# Substitutions in a minibinder against RimP

A histidine projects from a helix beside an exposed strand in ribosome maturation factor RimP from a Spirochaetaceae bacterium. This surface is the binding site for a 67-residue minibinder.

Target sequence, possibly one domain: MTGETLEDRIFSQVEPIVEGSGMQLVDVRAQIVRDALRVHIVLFRDSGVGINDCAEIHRMVVPLLEAASPDRDLSIEVGSPGIERSIRLPREYRVFLGKGVRILSKSQAEWIGGIIDSCDENSVVVRSGEESTTIQYSDIQKARLDDSQEV

Starting binder: HRYKLRAKLRRGTRRRTVIFRFDTPYKFEEVKEKILKAFKEYVEELLKRMKELDPDEEEIELEEIED

Folding the sequences together gives this model.
């Protein structure tokens, strides 16, 4: 028995579709509310995500979700990340390499702002000018995209 | 500029909510009709795939959002 969640399964199925369309999959959220399946798919591309991109992904995802939940109502949201998106998962830092961010450290109780310079399984490096700060994901209380850091 | 489109569709016991959030370099007033037209065309495509021509209920909204 796998320990894979519904979100993990949908993410795995959707990711190659998104990449094949020239975009990156940031995140998938899925929940069942009052017998309806609600799915939120967040897409990213440096040049932006437009209405035709959303339609393309939606078109390919609907039959997949219908097969996974044939008797449920479906609510499917497809879109770009917001300018001040709260970063939820470590994998998002890889998607957002080069983007501006503000991170609230648990241990230092202060916001650290800068450019996402690099990341690995355990940490992200944020650069501000010539200074770089390595922050363990376990030490992150909040993190938000912040384009004001992009000079 | 960032926009949100929503369509709520119902036929019999089947319900679909479609939400798109996306970007464009143009102001809302400049692109509203083109965006709505494109979305409505996609919604019509979706309805045909559901083998439904006349939904019991249809609601379509477009709004500019600030992030």

The binder's second strand pairs with target L74 to S80, while its side chains and first helix cover target I51 to R59. All structures are computed, and binding changes reflect how a prediction model rates each interface, with nothing measured. Each round alters the parent sequence, the best design so far, and is compared with it.

## Round 1: R to M at position 2, L to F at position 5

How do these first-strand substitutions fare?

Result: The variant is predicted to bind worse. Binder R2 hydrogen bonds to target S80, whereas methionine only rests against target G82. Binder F5 loses leucine's contact with target I51. Either loss could matter, and the parent stays.

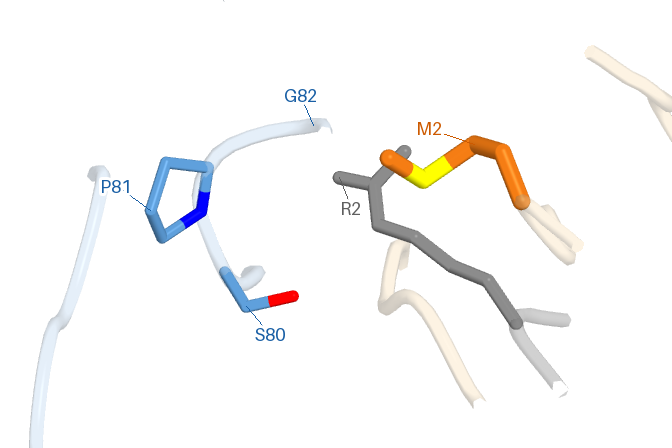
R to M at position 2 near target S80, P81 and G82, with the old side chain gray, the new orange and target residues blue. In every panel, a dashed line is a polar contact in that particular model; the description keeps to bonds found in a majority of the models.

## Round 2: R to M at position 16, R to K at position 49

What follows from replacing these arginines?

Result: Predicted binding is essentially unchanged, so the parent stays. Binder M16 gives up a salt bridge to target E66 but lies against target V62 and L74, perhaps compensating. Binder K49 loses a hydrogen bond to target R59's backbone and sits near its like charge.

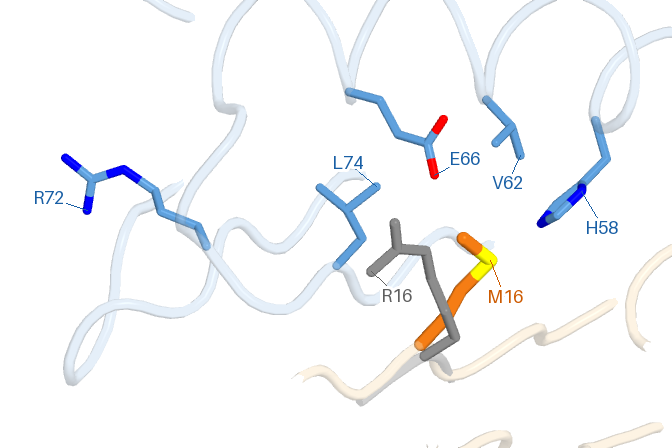
R to M at position 16 near target V62, E66 and L74.

## Round 3: R to F at position 21, Y to A at position 42

What happens when the strand gains a ring and the helix loses one?

Result: The pair is predicted to be tolerated, without displacing the parent. Binder F21 trades a salt bridge with target E77 for broader packing, including target H40. Binder A42 abandons tyrosine's contacts with target H58 and R59. A gain may mask a loss.

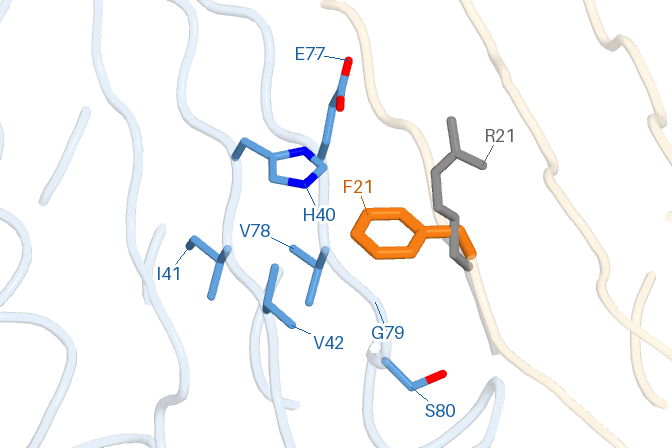
R to F at position 21 near target H40 and E77 to S80.

## Round 4: R to L at position 16, F to H at position 20

How does this second-strand pair compare?

Result: It is a poorer predicted binder and is dropped. Binder L16 keeps target L74 but loses E66. Binder H20 hydrogen bonds to target H58 yet leaves I51. Since round 2 tolerates losing the salt bridge, a polar ring on this largely nonpolar patch is the likelier cause.

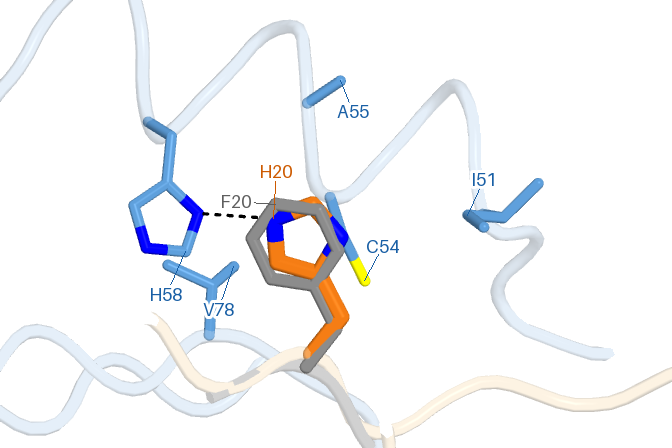
F to H at position 20 near target I51, C54, A55 and H58.

## Round 5: R to A at position 21, Y to E at position 26

What do a shorter strand residue and an acidic loop residue do?

Result: Predicted binding is improved, and both carry forward. Binder A21 keeps the backbone hydrogen bonds to target V78 and S80, while binder K4 takes over the salt bridge to target E77. Position 26 has no lasting target contact either way. Neither substitution can be credited alone.

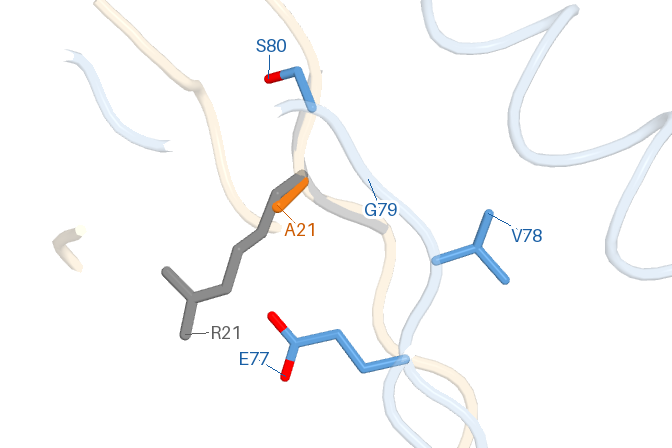
R to A at position 21 near target E77 to S80.

## Round 6: D to G at position 23, D to I at position 54

What is the effect of removing two aspartates?

Result: The pair is predicted to be advantageous and joins the parent sequence. Binder D23 hydrogen bonds to target V49 and S80, which glycine merely grazes. Position 54, in a loop, stays clear of the target. Elsewhere, binder R11 gains a salt bridge to target E66, and binder R14 reaches target D71. Shedding negative charge may suit this acidic site.

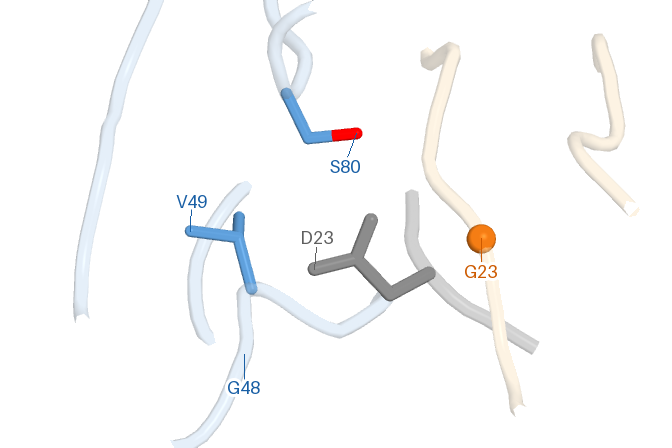
D to G at position 23 near target G48, V49 and S80.

## Round 7: F to L at position 39, D to I at position 67

How do aliphatic residues fare in the helix and at the C-terminus?

Result: They are predicted to be severely damaging and are discarded. Binder F39 packs against target I51, which leucine hardly reaches. Binder I67 loses aspartate's faint contact with target G82 to E84. Poorer packing around target I51 is plausible, though neither substitution is isolated.

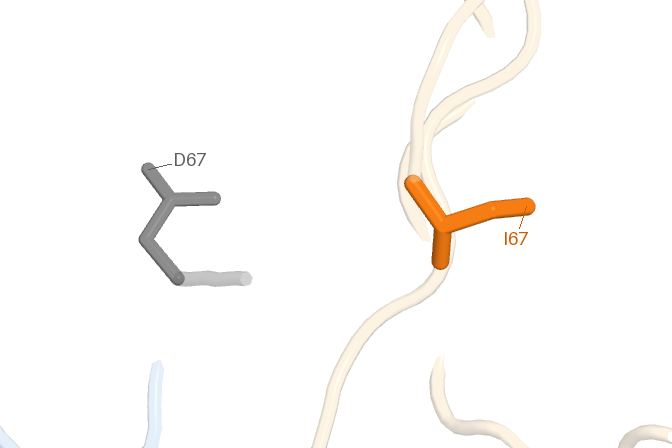
D to I at position 67, with the old binder laid onto the new pose and no target residue close enough to draw.

## Round 8: K to T at position 27, K to P at position 51

What comes of replacing two loop lysines?

Result: The variant is predicted to bind better and becomes the parent. Neither binder position holds a target contact before or after, so contacts do not explain the gain. Proline might stiffen its loop.

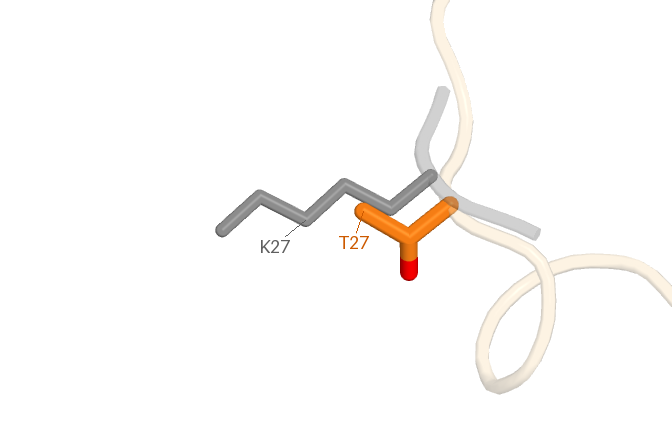
K to T at position 27, with no target residue close enough to draw.

## Round 9: F to T at position 20, E to D at position 45

How does shortening these side chains affect the interface?

Result: It is predicted to impair binding, so the parent stays. Binder T20 hydrogen bonds to target H58 but no longer packs against it or target A55. Binder Y42 also loses its hydrogen bonds to the target helix. Binder D45 keeps the salt bridge to target R59, which points toward position 20 as the cause.

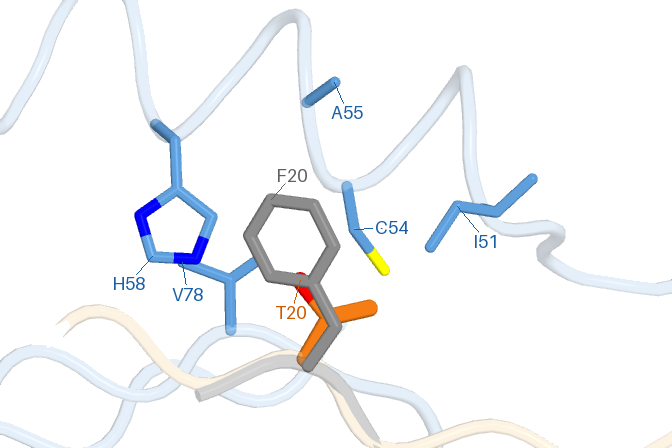
F to T at position 20 near target I51, C54, A55 and H58.

## Round 10: T to G at position 13, E to D at position 45

What does the same aspartate do alongside a loop glycine?

Result: Predicted binding is about the same, and neither is kept. Binder G13 loses a marginal contact with target D73, and D45 now misses target R59. That salt bridge appears dispensable, further implicating threonine in round 9.

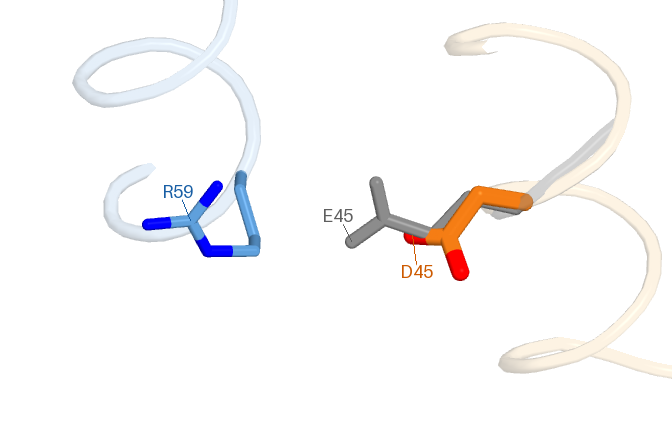
E to D at position 45 near target R59.

## Round 11: L to F at position 5, F to L at position 20

What if leucine and phenylalanine trade places?

Result: Predicted binding is reduced, and the swap is dropped. Binder L20 touches the same target residues as phenylalanine, I51, C54, A55 and H58, though perhaps less fully. Binder F5 loses a slight contact with target I51. It also appears in round 1, so either substitution could be responsible.

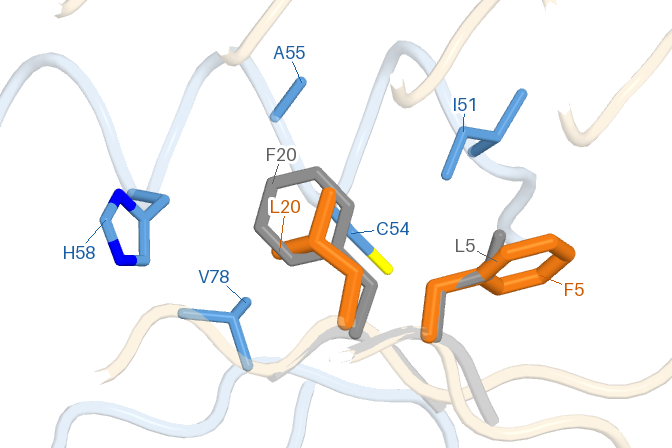
F to L at position 20 and L to F at position 5, with target I51, C54, A55 and H58.

## Round 12: R to Q at position 14, I to V at position 19

How does the strand respond to less charge and bulk?

Result: Both are predicted to be tolerated, and the parent stands. Binder Q14 loses salt bridges to target D35 and D73 but hydrogen bonds to the backbone of target P70 and D71. Binder V19 preserves pairing with target I76 and V78, as suits another β-branched residue.

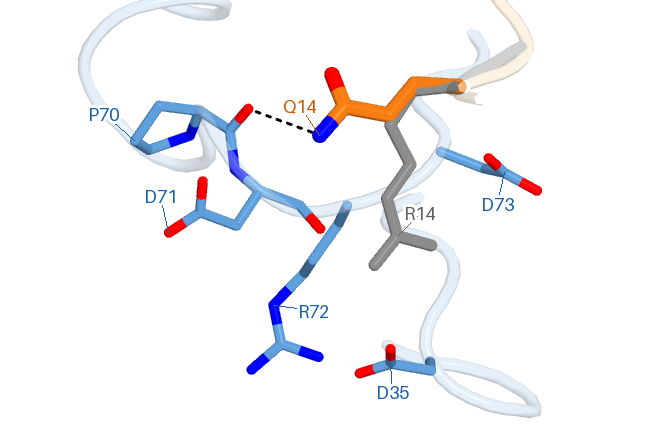
R to Q at position 14 near target D35, P70, D71 and D73.

## Round 13: R to Y at position 14, F to W at position 22

What do large aromatics do near the strand's ends?

Result: Predicted binding barely moves, so neither is adopted. Binder Y14 rests against target D71 and R72 without arginine's salt bridges, again suggesting these are optional. Binder W22 loses target C54 but still covers G50 and I51.

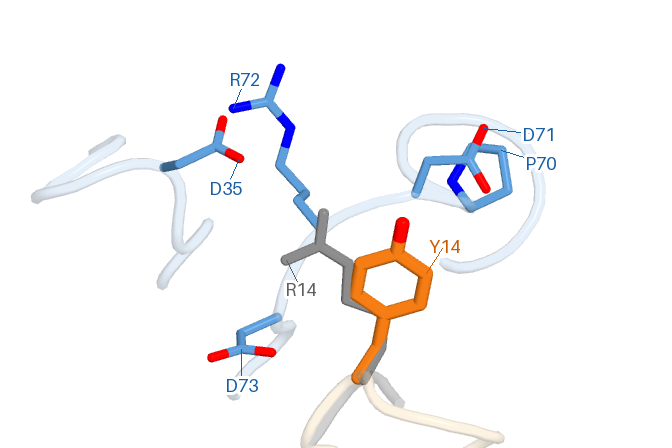
R to Y at position 14 near target D35 and D71 to D73.

## Round 14: R to Q at position 16, A to R at position 21

What happens when arginine moves along the strand?

Result: The variant is a comparable predicted binder, and the parent stays. Binder Q16 replaces the salt bridge to target E66 with a hydrogen bond. Binder R21 restores the bridge to target E77 without net benefit, so removing this arginine may not explain round 5.

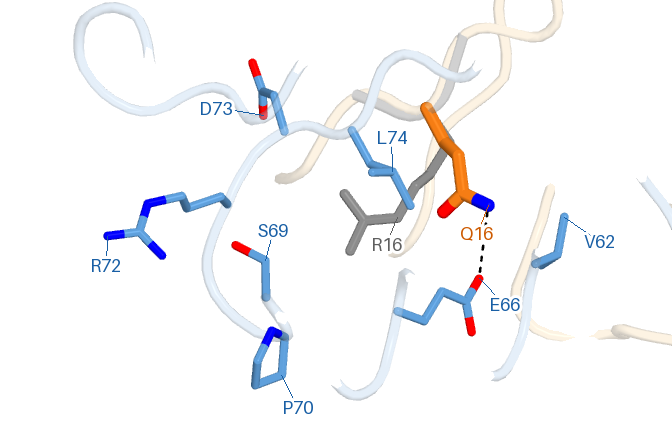
R to Q at position 16 near target E66, R72 and L74.

## Round 15: R to S at position 16, D to N at position 67

How do small, neutral polar residues fare here?

Result: Predicted binding is effectively unchanged, leaving the parent in place. Binder S16 hydrogen bonds to target E66 but loses the packing against L74, suggesting a permissive position. Binder N67 touches target I83 as aspartate does.

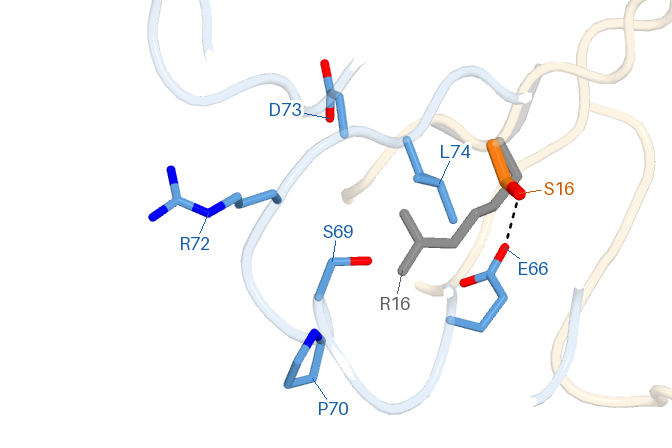
R to S at position 16 near target E66, R72 and L74.

## Round 16: L to E at position 5, A to G at position 21

What do glutamate and glycine do in neighboring strands?

Result: The variant is predicted to bind far worse and is discarded. No reliable bound arrangement emerges, so new contacts cannot be read. Glycine may loosen the binder strand where it pairs with target V78 and S80, while glutamate may put charge near target I51.

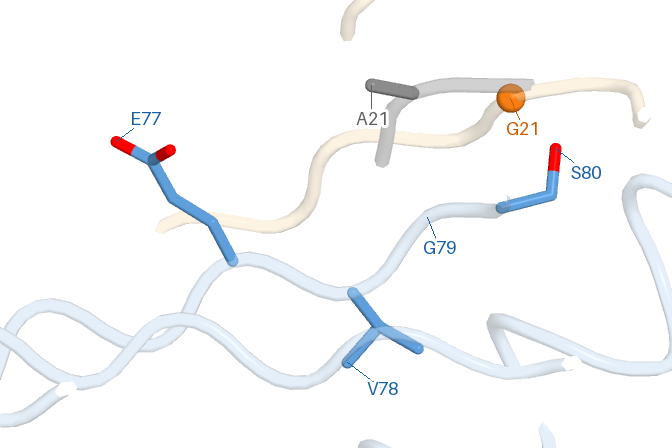
A to G at position 21 with target E77 to S80.

## Round 17: F to Y at position 20, F to Q at position 22

What follows from making both positions more polar?

Result: Predicted binding is sharply reduced, and the parent stays. The model cannot place this binder confidently. Both parent phenylalanines cover target I51 and C54, so a hydroxyl and an amide may be costly to bury there, though their effects cannot be separated.

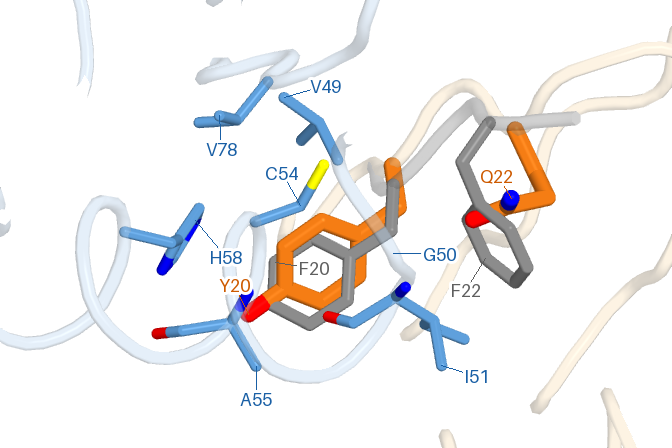
F to Y at position 20 and F to Q at position 22, with target G50, I51, C54 and H58.

## What RimP wants from a binder

The best design comes from round 8 and carries A21, G23, E26, T27, P51 and I54. It is predicted to bind far better than the start, with a confidently modelled interface.

Final binder: HRYKLRAKLRRGTRRRTVIFAFGTPETFEEVKEKILKAFKEYVEELLKRMPELIPDEEEIELEEIED

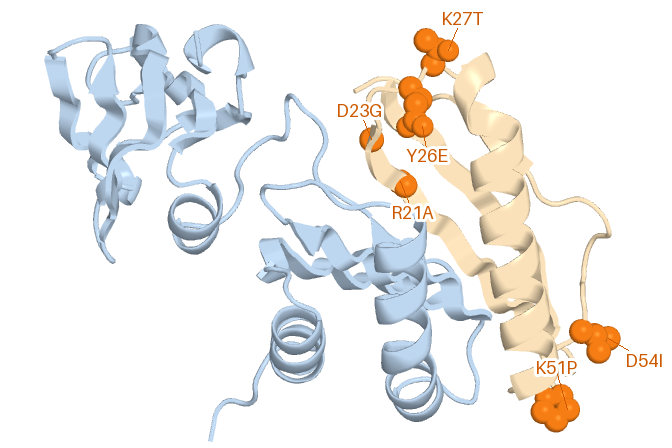
The final complex, with the target pale blue, the binder pale orange and side chains that differ from the start as orange spheres.

The predictions favor a binder strand whose positions 15, 17, 19 and 21 pair through their backbones with target L74 to S80. Position 19 accepts isoleucine or valine, and position 21 alanine, arginine or phenylalanine.

They also favor aromatic cover over target I51, C54, A55 and H58, using phenylalanine at binder positions 20 and 39 and phenylalanine or tryptophan at 22. Every variant replacing F20 is predicted to bind worse, although each has a second substitution. Salt bridges from binder positions 14, 16, 21 and 45 appear individually optional, and the favored loop residues make little or no direct contact.

On the same paired evidence, the predictions argue against smaller or polar residues over the nonpolar patch, glycine at position 21, and replacing binder L5 with phenylalanine or glutamate.